# Substitutions in a minibinder against an Opitutaceae cupin

The target was a cupin from unclassified Opitutaceae.

Target sequence, possibly a single domain of the protein: MPQSSYTLPEDHTAFLARKIHDDRRLECIVALVGPGGGRIADHAHAHDHLIYVIDGSVTVRFDGNDIVVGKDQTLLVPAGTLHAIRNPDHVAAARIVRIEIRG

Starting binder sequence: LQEEINYYAKLIRKEMKKHPDIIKFKSEESKENGILMLVQVLMNGGYTKENFVNLINSFTKTKKYSKKQKKIIKDMFDKLFKGAKKYKKKNQ

Folding the sequences together gives this model.
Amino acid sequence: MPQSSYTLPEDHTAFLARKIHDDRRLECIVALVGPGGGRIADHAHAHDHLIYVIDGSVTVRFDGNDIVVGKDQTLLVPAGTLHAIRNPDHVAAARIVRIEIRG
Amino acid sequence: LQEEINYYAKLIRKEMKKHPDIIKFKSEESKENGILMLVQVLMNGGYTKENFVNLINSFTKTKKYSKKQKKIIKDMFDKLFKGAKKYKKKNQ
Repeated sequence: MPQSSYTLPEDHTAFLARKIHDDRRLECIVALVGPGGGRIADHAHAHDHLIYVIDGSVTVRFDGNDIVVGKDQTLLVPAGTLHAIRNPDHVAAARIVRIEIRG
Repeated sequence: LQEEINYYAKLIRKEMKKHPDIIKFKSEESKENGILMLVQVLMNGGYTKENFVNLINSFTKTKKYSKKQKKIIKDMFDKLFKGAKKYKKKNQ
């Protein structure tokens, strides 16, 4: 079920998430990532997921490498890949969509 | 637990009310989102005083805080973090 208000996912700091779509094929979450916020520790998902940046920018850390994803850009993170999404030291919050591909 | 979230939100609102000339939210939505982000910061840590100043700035109308205003916000961070430590210690 889509959510009307933001939640506080575990293992994140200054990272609010709101589920905007959820069915057997896809989960779609919009997130607000405050300055210096994001996932605290690297994590892997069981499914592929696509990151799309609406506003601002984030970095996605892969095995010690940082990939910058800016406004209107995307990055696909394959299932099983350790990563962390962060908004490093920006004044403005970043706004992103995360789509988990299940099917 | 929801009790912990409510407690930290209460601490945050109390501290913010002390500085209405500094904490001028962009909107009611920014206020609620900002408070939730701050709750998460208190719960999970991983934030510096400079990050905290930047976070406050991100949901308030102020474009750039003065040195004096930044010091007040940094002192707010110390008070809030101390309060959070007390709660965690009391409730394990």

Every structure and outcome described here was predicted by computation, and none was measured.

## N44M/L55Q

The N44M/L55Q mutant ranked far lower than the starting design, which remained the current lead. Binder Asn44 in helix 2 had hydrogen-bonded to the backbone of target His12, while binder Leu55 in helix 3 had grazed target Ala14, Gly34 and Pro35. The mutant could not be placed reliably on the target. Losing the asparagine amide or making position 55 polar could have been responsible.

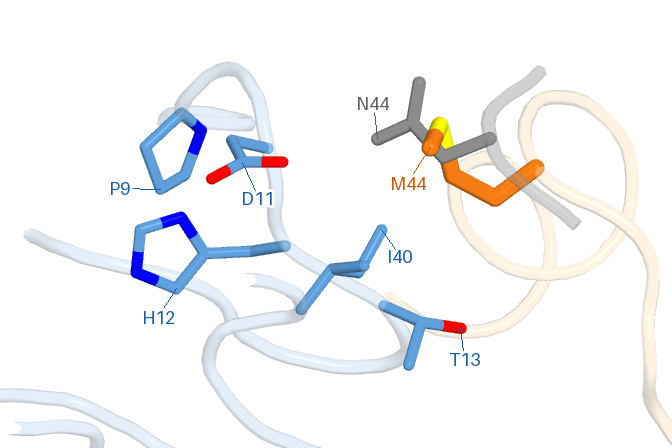
N44M near target Asp11, His12 and Thr13, with the old side chain in gray, the new one in orange and target residues in blue. In every panel, a dashed line is a polar contact in that particular model; the discussion ignores those that don't recur across predictions.

## Q40E/N57A

Q40E/N57A was expected to reduce affinity. In helix 2, binder Gln40 had hydrogen-bonded to the target backbone at Pro9, Ala14 and Phe15. Glutamate still fitted there but kept only the bond to Phe15, probably because a carboxylate cannot donate hydrogen bonds as an amide can. Binder position 57 made no lasting contact either way, so Q40E was the likelier cause, though it was not isolated.

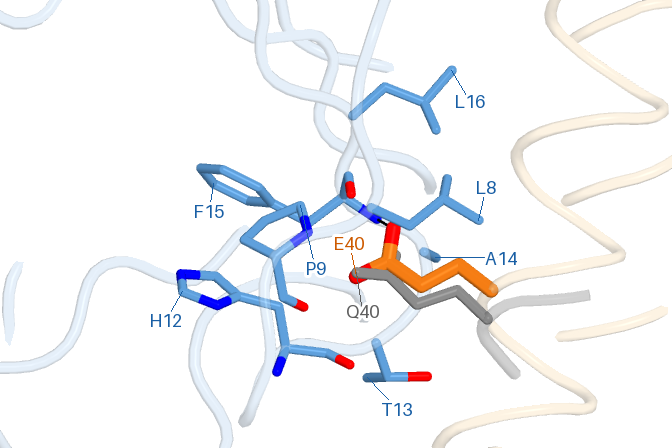
Q40E among target Pro9, Thr13, Ala14 and Phe15.

## E4L

E4L left the ranking essentially unchanged and was not adopted. Neither glutamate nor leucine at this helix 1 position engaged the target steadily. Elsewhere, binder Val41 lost its contact with target Ala14, at no evident cost.

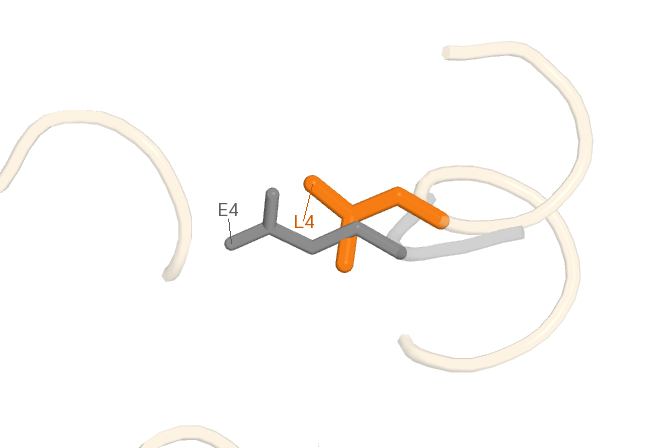
E4L, with no target residue close enough to draw.

## L36E/Y47R

A large drop in affinity was predicted for L36E/Y47R. Binder Leu36 in helix 2 had rested against target Leu8 and Leu16. The binder's loop residue Tyr47 had covered target Thr13, Ala14 and Gly36 and hydrogen-bonded to the backbone of Pro35. No dependable complex emerged, plausibly because charged side chains suited these largely nonpolar contacts poorly.

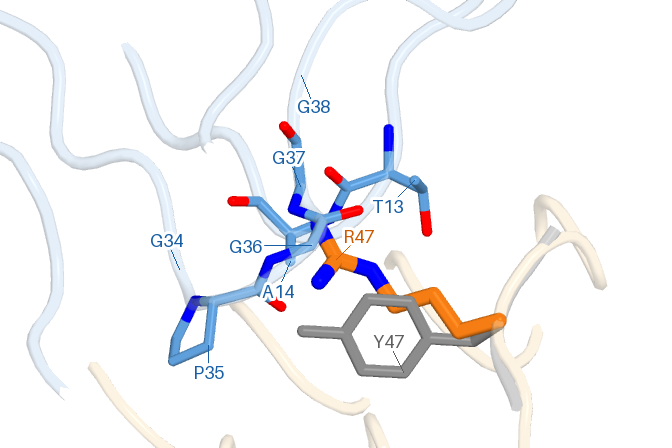
Y47R, overlaid on the earlier design's pose, near target Thr13, Ala14, Pro35 and Gly36.

## G45Q

With G45Q, the binder ranked far lower. Its loop residue Gly45 had made a backbone hydrogen bond to target Thr13, whereas the mutant's binding mode was uncertain. Glycine allows tight turns and close approaches, so glutamine may have strained the loop or crowded the target.

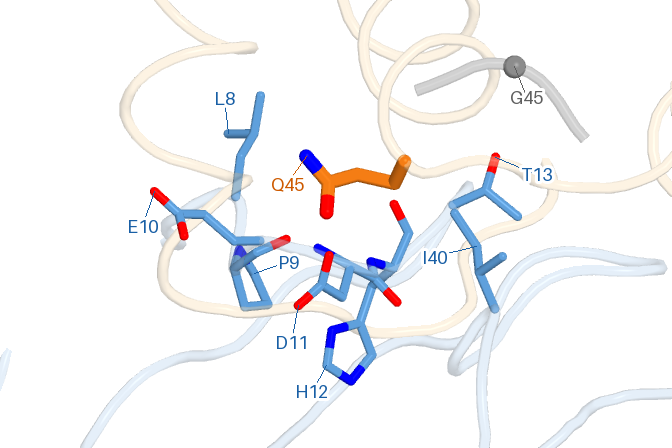
G45Q, overlaid on the earlier design's pose, near target Asp11, His12 and Thr13.

## N33R

N33R ranked lower than the current lead. Binder Asn33 in helix 2 had lain against target Tyr6, Leu16 and Leu32, and arginine kept Tyr6 and Leu32 but lost Leu16. A long, charged side chain apparently fitted this hydrophobic patch less well.

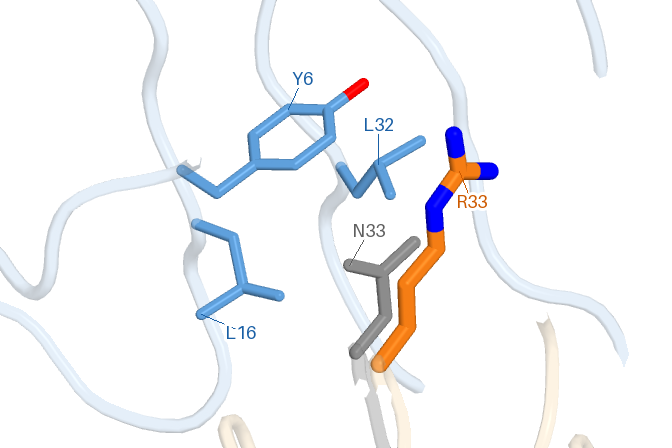
N33R beside target Tyr6, Leu16 and Leu32.

## L36I/L55Y

The L36I/L55Y pair was expected to reduce affinity sharply. Binder Leu36 had contacted target Leu8 and Leu16, and binder Leu55 had brushed target Ala14, Gly34 and Pro35, but the mutant found no convincing placement. Isoleucine's branching near the backbone or tyrosine's bulk might have spoiled the fit.

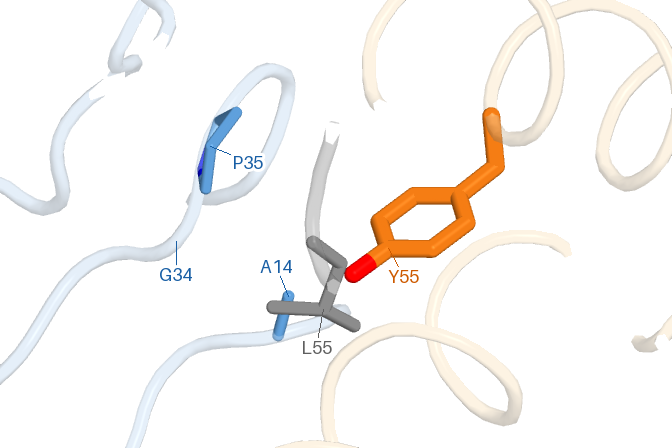
L55Y, overlaid on the earlier design's pose, near target Ala14, Gly34 and Pro35.

## L36Y/Q40A

L36Y/Q40A fell far below the current lead, and its position on the target was unresolved. Alanine could not reproduce the hydrogen bonds of binder Gln40 and offered little to set against target Leu8, Thr13 and Phe15. Tyrosine may also have been too large beside target Leu8 and Leu16; the effects could not be separated.

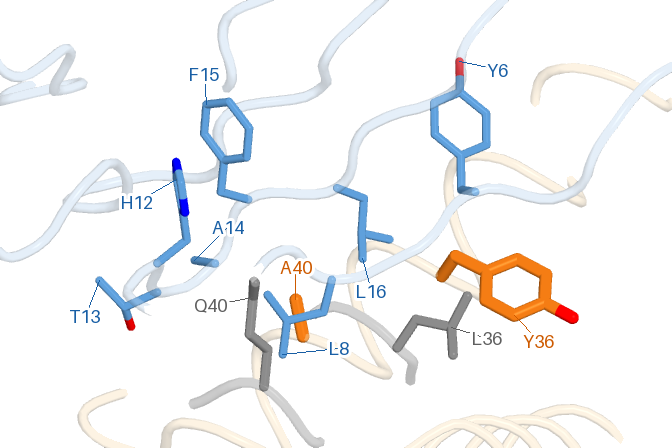
L36Y/Q40A with target Leu8, Thr13, Phe15 and Leu16.

## M37I

Predicted affinity dropped steeply with M37I. From helix 2, binder Met37 had reached target Ala14, Leu16, Leu32 and Gly34, while the mutant gave no trustworthy complex. Both side chains are hydrophobic, which suggested that methionine's length and flexibility mattered.

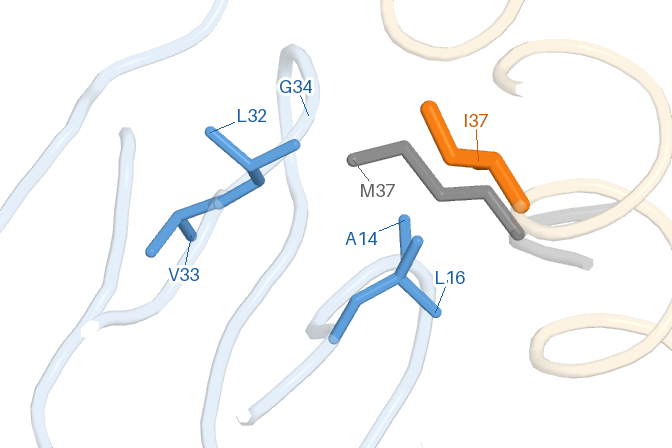
M37I, overlaid on the earlier design's pose, near target Ala14, Leu16, Leu32 and Gly34.

## T48D

T48D ranked higher and became the current lead. Neither threonine nor aspartate at this loop position touched the target consistently, but binder Asn51 gained a contact with target Asp89. Aspartate often stabilizes the start of a helix, so it may have helped position helix 3.

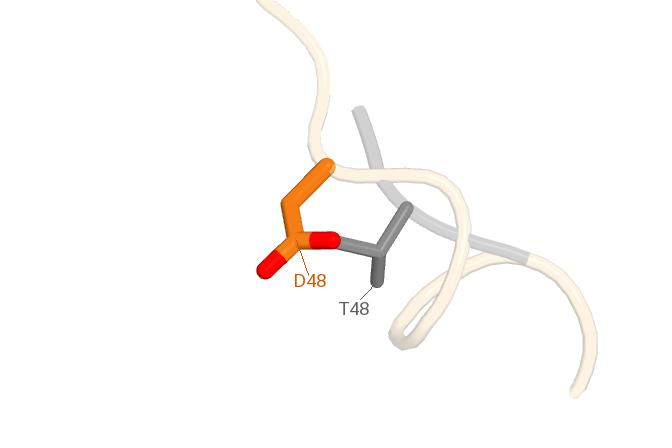
T48D, with no target residue within drawing range.

## L55A

Added to the T48D lead, L55A was expected to reduce affinity greatly. Binder Leu55 had only skimmed target Ala14, Gly34 and Pro35, and alanine retained just a light touch on Pro35. Binder Asn51 lost target Asp89, while binder Phe59 gained target Leu32. These shifts suggested that leucine's bulk supported the arrangement of the interface.

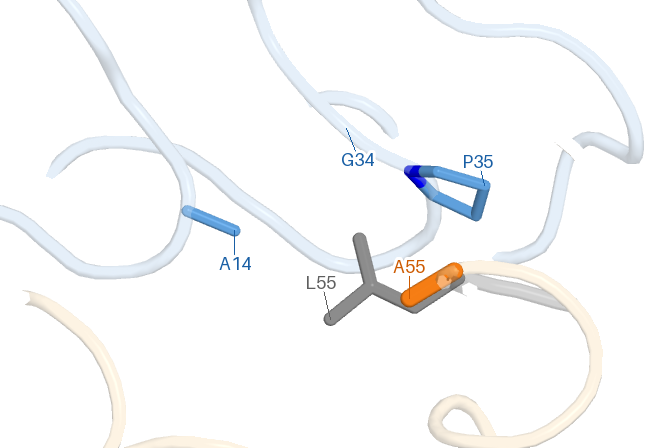
L55A beside target Ala14, Gly34 and Pro35.

## M37I/V41T

The M37I/V41T mutant ranked far lower. Binder Met37 and Val41 had both pressed against target Ala14, and their replacements left no reliable binding mode. M37I had been damaging alone and could have accounted for this, leaving the effect of the more polar threonine unknown.

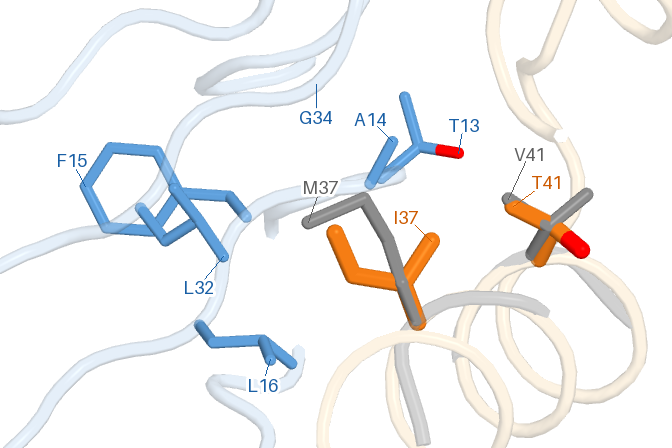
M37I/V41T with target Ala14, Leu16, Leu32 and Gly34.

## E4L/S30E

E4L/S30E was expected to enhance affinity, and both substitutions joined T48D in the current lead. Binder positions 4, in helix 1, and 30, in helix 2, had no stable target contact before or after, although binder Leu55 now settled against target Ala14. E4L had been neutral in the starting design, pointing to S30E or the combination, but the contacts did not reveal a mechanism.

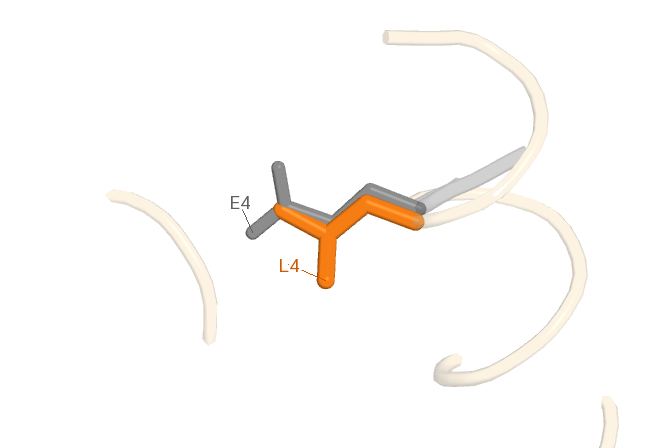
The E4L site of E4L/S30E, with no target residue near enough to show.

## T62V

T62V ranked about level with the current lead and was not kept. This loop position formed no persistent target contact with either side chain. Binder Ile5 gained target Leu8, and binder Asn6 hydrogen-bonded to the backbone of target Met1. Meanwhile, binder Asn33, Val39 and Gly45 lost their respective contacts with target Leu16, Leu8 and Thr13, perhaps offsetting the gains.

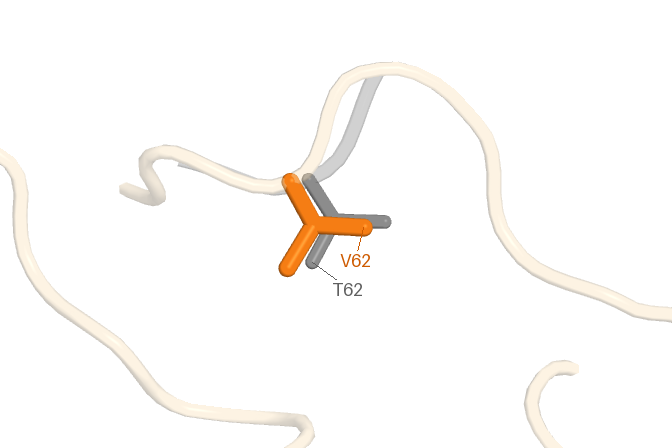
T62V, with no target residue close enough to draw.

## N54H

Little change in affinity was expected from N54H, and the current lead stood. In helix 3, binder Asn54 had contacted target Pro35, His90 and Val91. Histidine gave up Val91 but added a hydrogen bond to the backbone of target His90, seemingly an even trade.

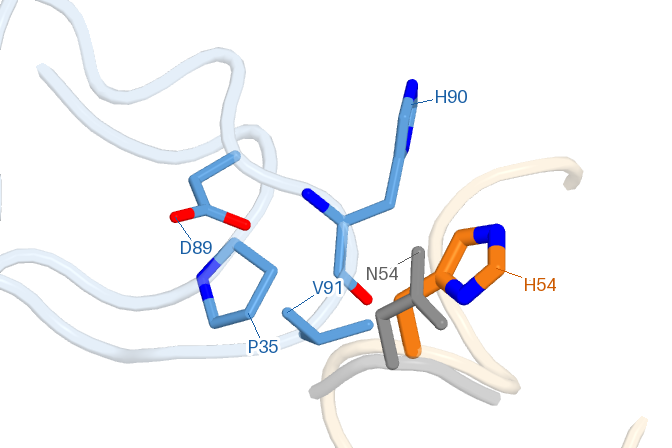
N54H near target Pro35, Asp89, His90 and Val91.

## Q40M/L55V

Q40M/L55V ranked far lower and yielded no credible placement. Methionine lacked the amide that had linked binder Gln40 to the target backbone, and valine was shorter than the leucine that had met target Ala14 and Gly34. Either loss could have explained the result.

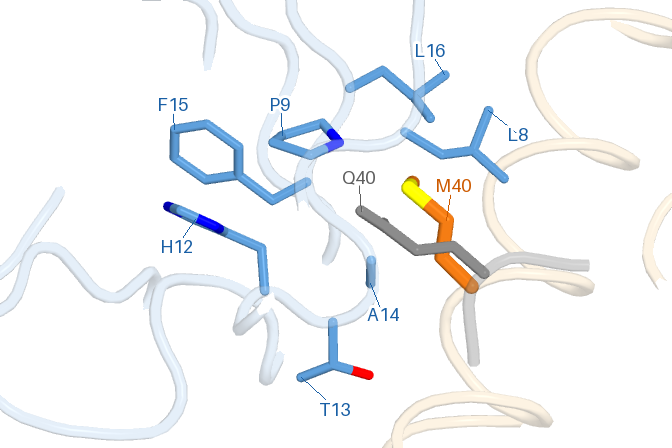
Q40M, overlaid on the earlier design's pose, near target Pro9, Thr13, Ala14 and Phe15.

## The design with E4L/S30E/T48D

The best design carried E4L/S30E/T48D and ranked far higher than the start.

Final binder sequence: LQELINYYAKLIRKEMKKHPDIIKFKSEEEKENGILMLVQVLMNGGYDKENFVNLINSFTKTKKYSKKQKKIIKDMFDKLFKGAKKYKKKNQ

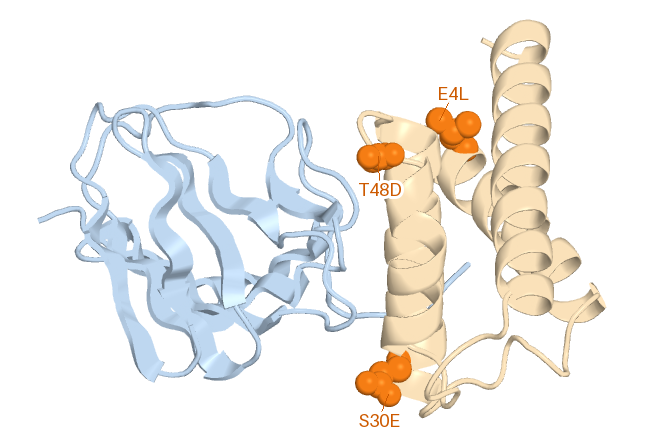
The final complex, with the target in pale blue, the binder in pale orange and the E4L/S30E/T48D side chains as orange spheres.

## What the predictions favored

The predictions favored an interface built on binder helix 2. Leucine at 36 and flexible methionine at 37, flanked by Asn33, Val39 and Val41, covered the target's hydrophobic surface around Leu8, Ala14, Leu16 and Leu32. The amides of binder Gln40 and Asn44 bonded to the target backbone between Pro9 and Phe15. In the binder's following loop, Gly45 bonded to target Thr13 and aromatic Tyr47 lay across the adjacent surface. Binder positions 36, 40, 41, 44 and 47 were changed only in pairs, so their individual requirements remained less certain.

In binder helix 3, leucine was preferred at 55, while 54 accepted asparagine or histidine beside target Pro35 and His90. The clearest things to avoid in the binder were arginine at 33, isoleucine at 37, glutamine at 45 and alanine at 55. Gains in predicted affinity came from keeping the contacting residues intact and substituting positions outside the direct interface.